Our starting design is an antibody Fv modelled against an LLM class flavin-dependent oxidoreductase, or possibly one domain of it. It sits on a largely helical surface and the adjoining loops, with VH making most of the contact.

The target sequence: MTWKNEIKSILVKENISMNELNNLMNEYNNKNNTVENLRQKINNETMKYSEILTIANLIGYEVVWKKKEK

The starting design: VH: EVQLVESGGGLVQPGGSLRLSCAASEFTLSKYFMSWVRQAPGKGLEWVSVIFTLGGTQYADSVKGRFTISRDNSKNTLYLQMNSLRAEDTGVYYCARLKRGVFDYWGQGTLVTVSS VL: DIQMTQSPSSLSASVGDRVTITCQASQDISSYLNWYQQKPGKAPKLLIFDATKLQTGVPSRFSASGSGTDFTFTISSLQPEDIATYYCHQSYEFPYTFGQGTRLEIK

The predicted pose of the binder on its target:
Amino acid sequence: MTWKNEIKSILVKENISMNELNNLMNEYNNKNNTVENLRQKINNETMKYSEILTIANLIGYEVVWKKKEK
Amino acid sequence: EVQLVESGGGLVQPGGSLRLSCAASEFTLSKYFMSWVRQAPGKGLEWVSVIFTLGGTQYADSVKGRFTISRDNSKNTLYLQMNSLRAEDTGVYYCARLKRGVFDYWGQGTLVTVSS
Amino acid sequence: DIQMTQSPSSLSASVGDRVTITCQASQDISSYLNWYQQKPGKAPKLLIFDATKLQTGVPSRFSASGSGTDFTFTISSLQPEDIATYYCHQSYEFPYTFGQGTRLEIK
């Protein structure tokens, strides 16, 4: 499962629209990016890791690195 | 007019707990990023915590693990649960609304004194 | 964390004087710099946001400029009601940080 599919899966699970997420990102960053700009960044996998962490934090998630046991 | 009214401050011993409340009126609190900002006596302003519109939170390093920001949307009220209080937590605690990174409305503040 | 350094820490001036306060960020914060006024015993009040933009209802004698790391706040003609402590605040990234304040008094 790719990180874009993980984000999309969480948005569906939490009932968060792409437009709602775009509004959050714009509010956090003080920007006016379109929802289509955000959708393209997710779909084309052009987001920085820092942006992914920001999305997670805004929607009440944390990203953790888990050391493999085997 | 937008109003924010803090309550719950008081005198507490080190290691104790307090819960601050901030009642909002004339706007829906859950539609905005909301913060606590504190000010030690005679000192400057220090950001403490933020709660985002979809429930994510963030804290200053000085309070992580001890303070919890939350809200009750049915009461239009923001909270700060403060545990394991230390003398350096003494100050006036302001509830403030964020809009595009700017604190555009502030409450009057509530005083927290942590002293033996 | 981004450190904000204000200068001067205190200032005494006469009514009608031009007053200038500076704020320096420890890194480039673009224009994500705001100015607040706090009168004794009161909550802070927003005066200027996004480095240069005057908040609604704030008198035109208040202004500000700058970008990057160096920011300036100016009162063009000091009035008695401007006695306060002034704070800069970076909103570039969490944790948001404030300058240590400039206490302004009237001679």

Every structure here is computed, so each effect on binding is a prediction rather than a measurement. Residues are numbered sequentially along each chain, not by an antibody scheme.

In CDR-H1, VH F33 lies against target L24, E27 and Y28. In CDR-H2, VH F52 meets target Y28, N57 and L58, VH L54 nestles among target I16, L24 and I59, and VH Q58 hydrogen-bonds to target N57. From CDR-H3, VH R100 reaches target E27, N30 and K31. VL Y32 rests on target N30, and VL F94 on target Y28.

## VH R100Q with VL Y96W

Against the starting design, VH R100Q with VL Y96W is predicted to make a far poorer binder. The arginine's backbone hydrogen-bonds to target E27, and the residue also bonds to the backbone of target N30 and K31. Glutamine is shorter and uncharged. VL Y96, in CDR-L3, has no steady contact to lose. The mutant cannot be placed reliably, so lost reach is only a plausible explanation.

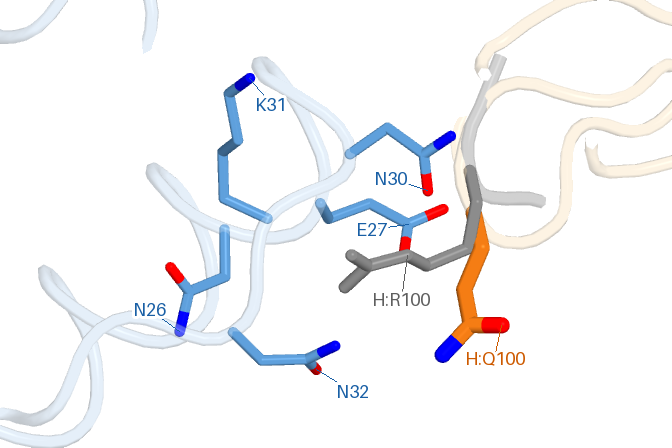
VH R100Q near target E27, N30 and K31, with the old side chain gray, the new one orange and target residues blue. Only one of the repeated predictions is pictured each time, with dashes for its possible hydrogen bonds; some don't hold up in repeat predictions, and the text doesn't count them.

## VH F52Y

VH F52Y, placed in the starting design, shifts predicted binding favorably. Tyrosine keeps the same neighbors as phenylalanine: target Y28, N57 and L58. A ring with a hydroxyl may suit this partly polar patch, though no new contact accounts for the gain. This mutant becomes the current lead.

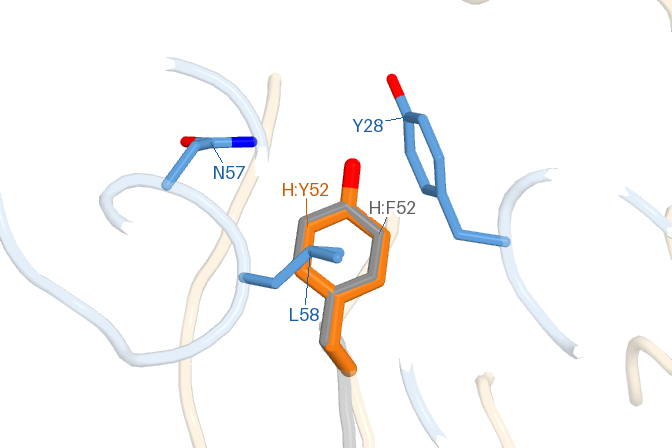
VH F52Y beside target Y28, N57 and L58.

## VL Y32L

When VL Y32L is modelled, the stability of the complex is about the same. The tyrosine in CDR-L1 rests on target N30, whereas leucine only grazes it, and a hydrogen bond from VL D50 to that asparagine disappears. Apparently these contacts contribute little. We keep the current lead.

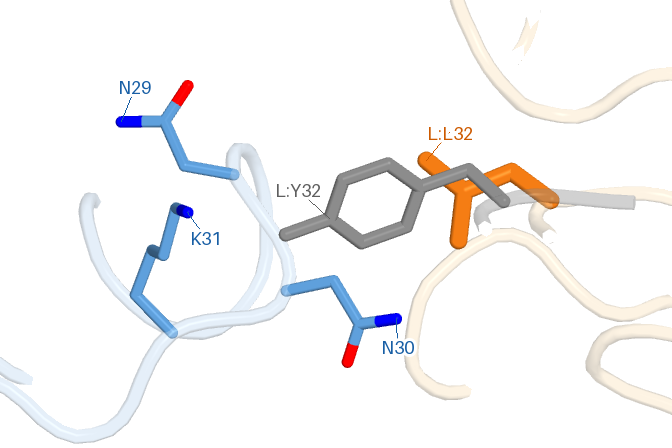
VL Y32L near target N29, N30 and K31.

## VH F33T with VL Y32N

Compared with the current lead, VH F33T with VL Y32N is predicted to give a better binder. Both side chains give up contact: threonine only brushes target L24, and asparagine has no steady partner. But VH Y52 now reaches target L24, and VH L54 adds target E20 and L21. Removing bulk may let CDR-H2 settle closer, although we cannot credit either mutation alone. Both carry forward.

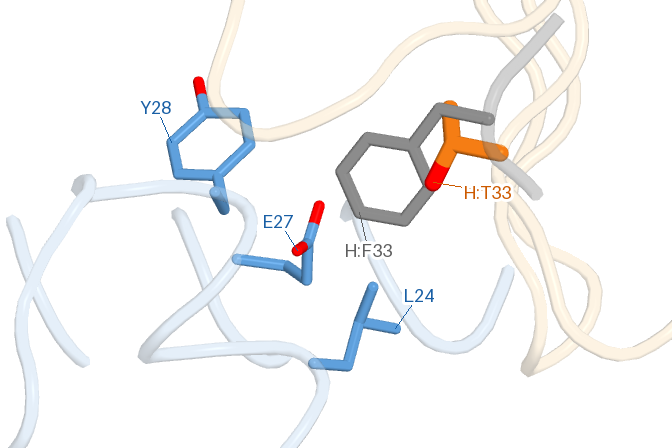
VH F33T beside target L24, E27 and Y28.

## VH L29F with VH R100Q

Putting VH L29F and VH R100Q into the current lead shifts predicted binding very unfavorably. VH L29, in CDR-H1, has no steady contact. VH R100, however, now forms a salt bridge with target E27 and hydrogen bonds to target N30, N32 and the K31 backbone. Glutamine cannot supply that charge, which may be why the mutant finds no dependable position. The current lead stays.

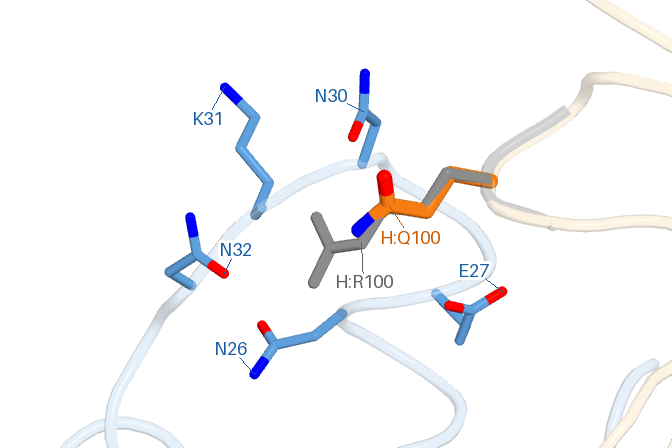
VH R100Q, laid onto the earlier design's pose, near target E27, N30, K31 and N32.

## VH Y52I with VH R100S

With VH Y52I and VH R100S modelled together, the complex is strongly destabilized. Isoleucine removes the ring lying against target L24, Y28 and L58, and serine is probably too short to span the arginine's partners. The mutant's placement is uncertain, so we cannot separate these effects. Neither mutation is kept.

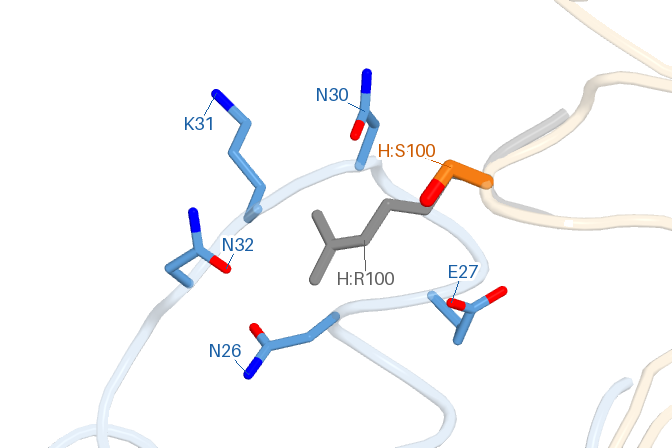
VH R100S, laid onto the earlier design's pose, near target E27, N30, K31 and N32.

## VH T53H with VH R100N

Against the current lead, VH T53H with VH R100N is predicted to bind far more weakly. Histidine makes fuller contact with target L24, and VL Y92 gains a backbone hydrogen bond to target N30. Yet asparagine retains only its backbone bond to target E27, and VH L54 loses target L21. The gains seem too small to replace the arginine's network, and we discard both mutations.

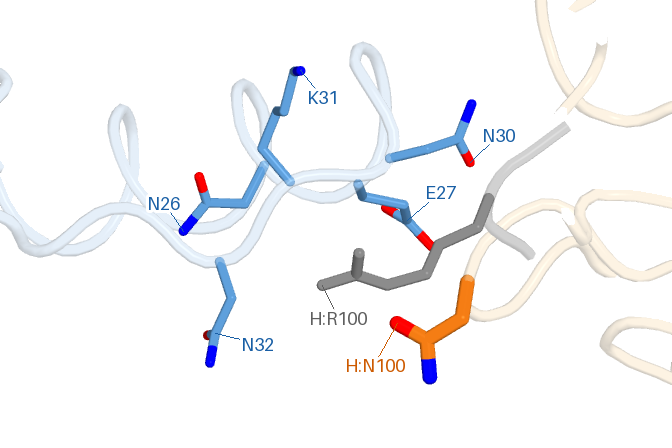
VH R100N near target E27, N30, K31 and N32.

## VH Y52F with VH L98E

VH Y52F and VH L98E, placed in the current lead, move predicted binding sharply for the worse. Phenylalanine loses target L24. In CDR-H3, a leucine that skims target E27 becomes a glutamate, bringing two negative charges together. The glutamate and VH T33 both hydrogen-bond to target Y28, but VH R100 loses its hold on target K31 and N32 and its snug fit against target N30. Repulsion may be disturbing the loop, on top of undoing a helpful mutation. The current lead stands.

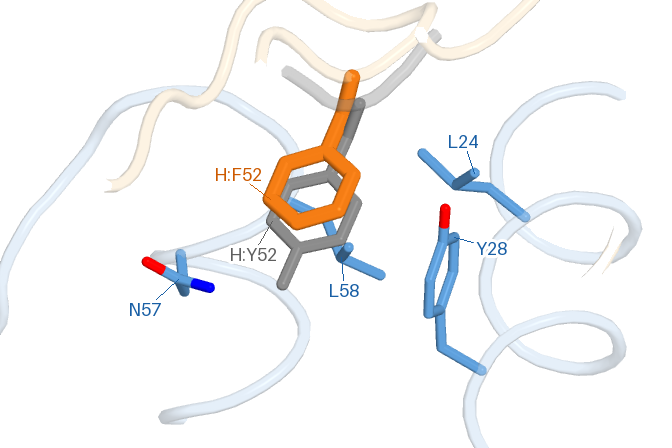
VH Y52F beside target L24, Y28, N57 and L58.

## VH T53S with VH G55R

When VH T53S and VH G55R are modelled, the complex is stabilized. Serine, like threonine, only grazes target L24. The glycine sits lightly by target L58, I59 and G60, while arginine reaches out to hydrogen-bond with the backbone of target E14. That bond is a plausible source of the gain, though the pair is not separated. This mutant becomes the current lead.

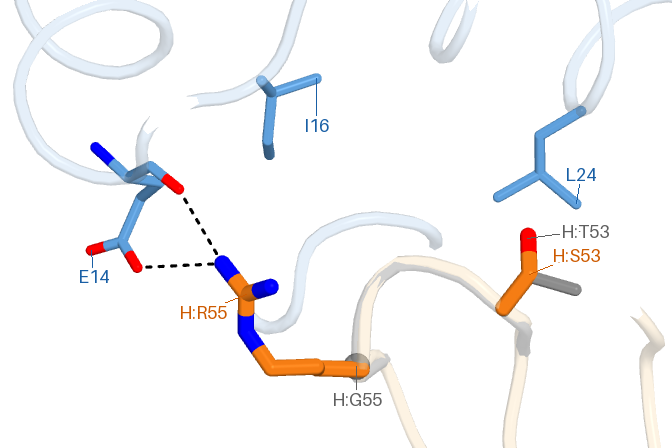
VH G55R and VH T53S near target E14, I16 and L24.

## VH S53T with VL Y96L

Relative to the current lead, VH S53T with VL Y96L is predicted to be a much poorer binder. VH S53 has only slight contact with target L24, VL Y96 has no steady partner, and the mutant cannot be positioned reliably, so contacts do not explain this. Earlier leads tolerate the threonine, which hints that VL Y96 may support the binding loops. We keep neither mutation.

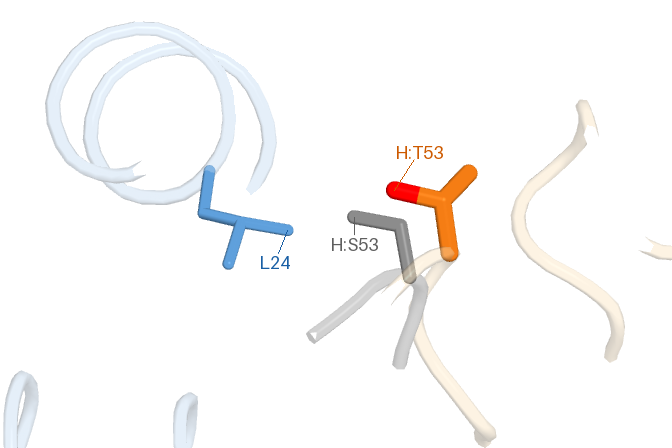
VH S53T beside target L24.

## VH L54G with VH R100Q

Introducing VH L54G and VH R100Q shifts predicted binding heavily against the mutant. The leucine fills a mostly hydrophobic patch formed by target I16, E20, L21, L24 and I59, and glycine has no side chain to offer it. With the arginine also gone, two likely anchors are removed, and no trustworthy arrangement emerges. The current lead remains.

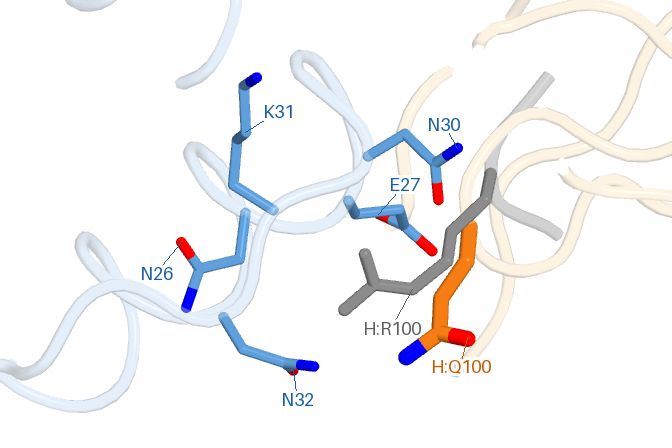
VH R100Q near target E27, N30, K31 and N32.

## VH R55S with VH R100H

Modelling VH R55S with VH R100H greatly destabilizes the complex. Serine loses the bond to the target E14 backbone and only skims target L58 and G60. Histidine leans on target E27 without the arginine's salt bridge or hydrogen bonds. Both replacements seem to lack the necessary reach, and both are dropped.

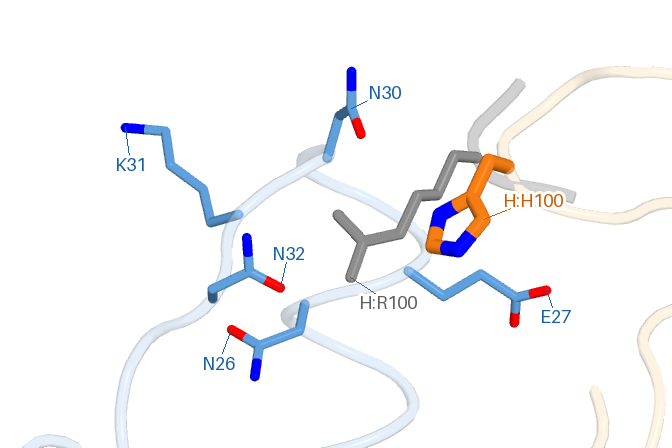
VH R100H near target E27, N30, K31 and N32.

## VH S53A with VH R100V

Against the current lead, VH S53A with VH R100V is expected to bind far less well. Alanine fits more closely against target L24 than serine does. Valine still touches target N30, but its hydrocarbon side chain cannot form the arginine's polar bonds. Nonpolar contact appears a poor substitute here, and the current lead holds.

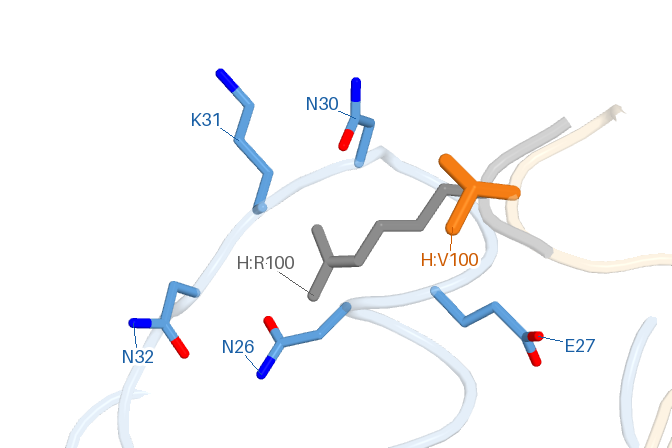
VH R100V near target E27, N30, K31 and N32.

## VH K99Y with VL N32K

VH K99Y and VL N32K, placed in the current lead, shift predicted binding favorably. In CDR-H3, a lysine that only brushes target E27 gives way to a ring lying against it. The new VL lysine lightly touches target N29 and N30. VH T33 gains a hydrogen bond to target E27, while VH R100 loses its backbone bond and salt bridge there. A closer fit around this glutamate may outweigh those losses, though either mutation could contribute. Both carry forward.

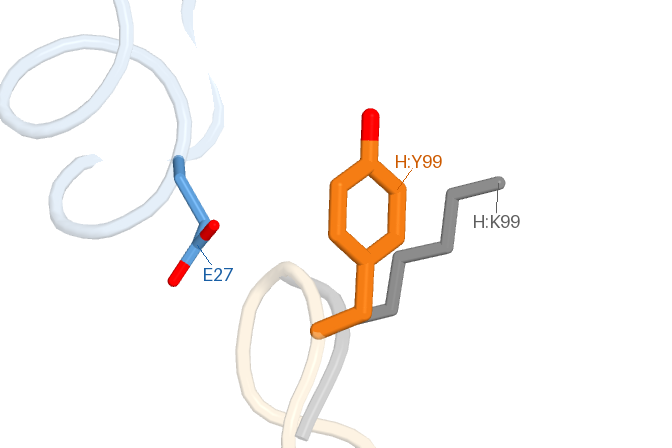
VH K99Y beside target E27.

## VH Y99K with VH R100Q

When VH Y99K and VH R100Q are modelled, the complex is destabilized. Lysine again only skims target E27, and VH T33 loses its bond there. Glutamine contacts that glutamate and bonds to it through its own backbone, but the links to target N30, K31 and N32 vanish. Both losses probably matter, and the current lead stays.

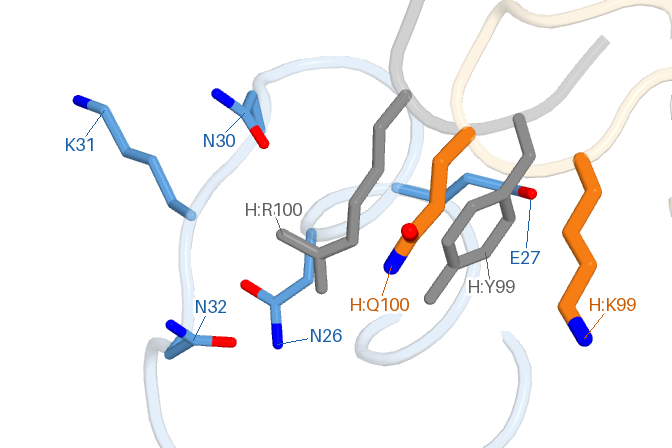
VH R100Q and VH Y99K near target E27, N30, K31 and N32.

## What this target wants

The best design carries VH F33T, F52Y, T53S, G55R and K99Y, plus VL Y32K. It is predicted to bind far better than the start, with a confidently modelled interface.

Its sequence: VH: EVQLVESGGGLVQPGGSLRLSCAASEFTLSKYTMSWVRQAPGKGLEWVSVIYSLRGTQYADSVKGRFTISRDNSKNTLYLQMNSLRAEDTGVYYCARLYRGVFDYWGQGTLVTVSS VL: DIQMTQSPSSLSASVGDRVTITCQASQDISSKLNWYQQKPGKAPKLLIFDATKLQTGVPSRFSASGSGTDFTFTISSLQPEDIATYYCHQSYEFPYTFGQGTRLEIK

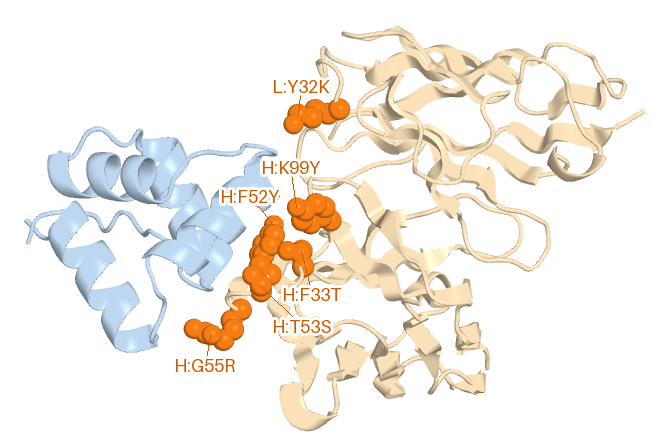
The whole final complex, with the target pale blue, the binder pale orange and side chains that differ from the start as orange spheres.

The predictions favor a close-fitting CDR-H2: tyrosine at VH 52 against target L24, Y28 and L58, and leucine at VH 54 in the hydrophobic patch around target I16, L21 and I59. Polar bonds flank them, from VH R55 to the target E14 backbone, VH G56 to target L58 through their backbones, and VH Q58 to target N57.

Around target E27, they favor a small hydrogen-bonding residue at VH 33 and an aromatic ring at VH 99. At VH 100 they favor arginine, a long hydrogen-bond donor that reaches target N30, K31 and N32. Every mutant replacing it fares worse, though each also carries a second mutation. VL 32 appears more tolerant.

On the same paired evidence, the predictions argue against placing negative charge beside target E27, stripping the side chain from VH 54, or replacing VL Y96 merely because it makes no steady contact.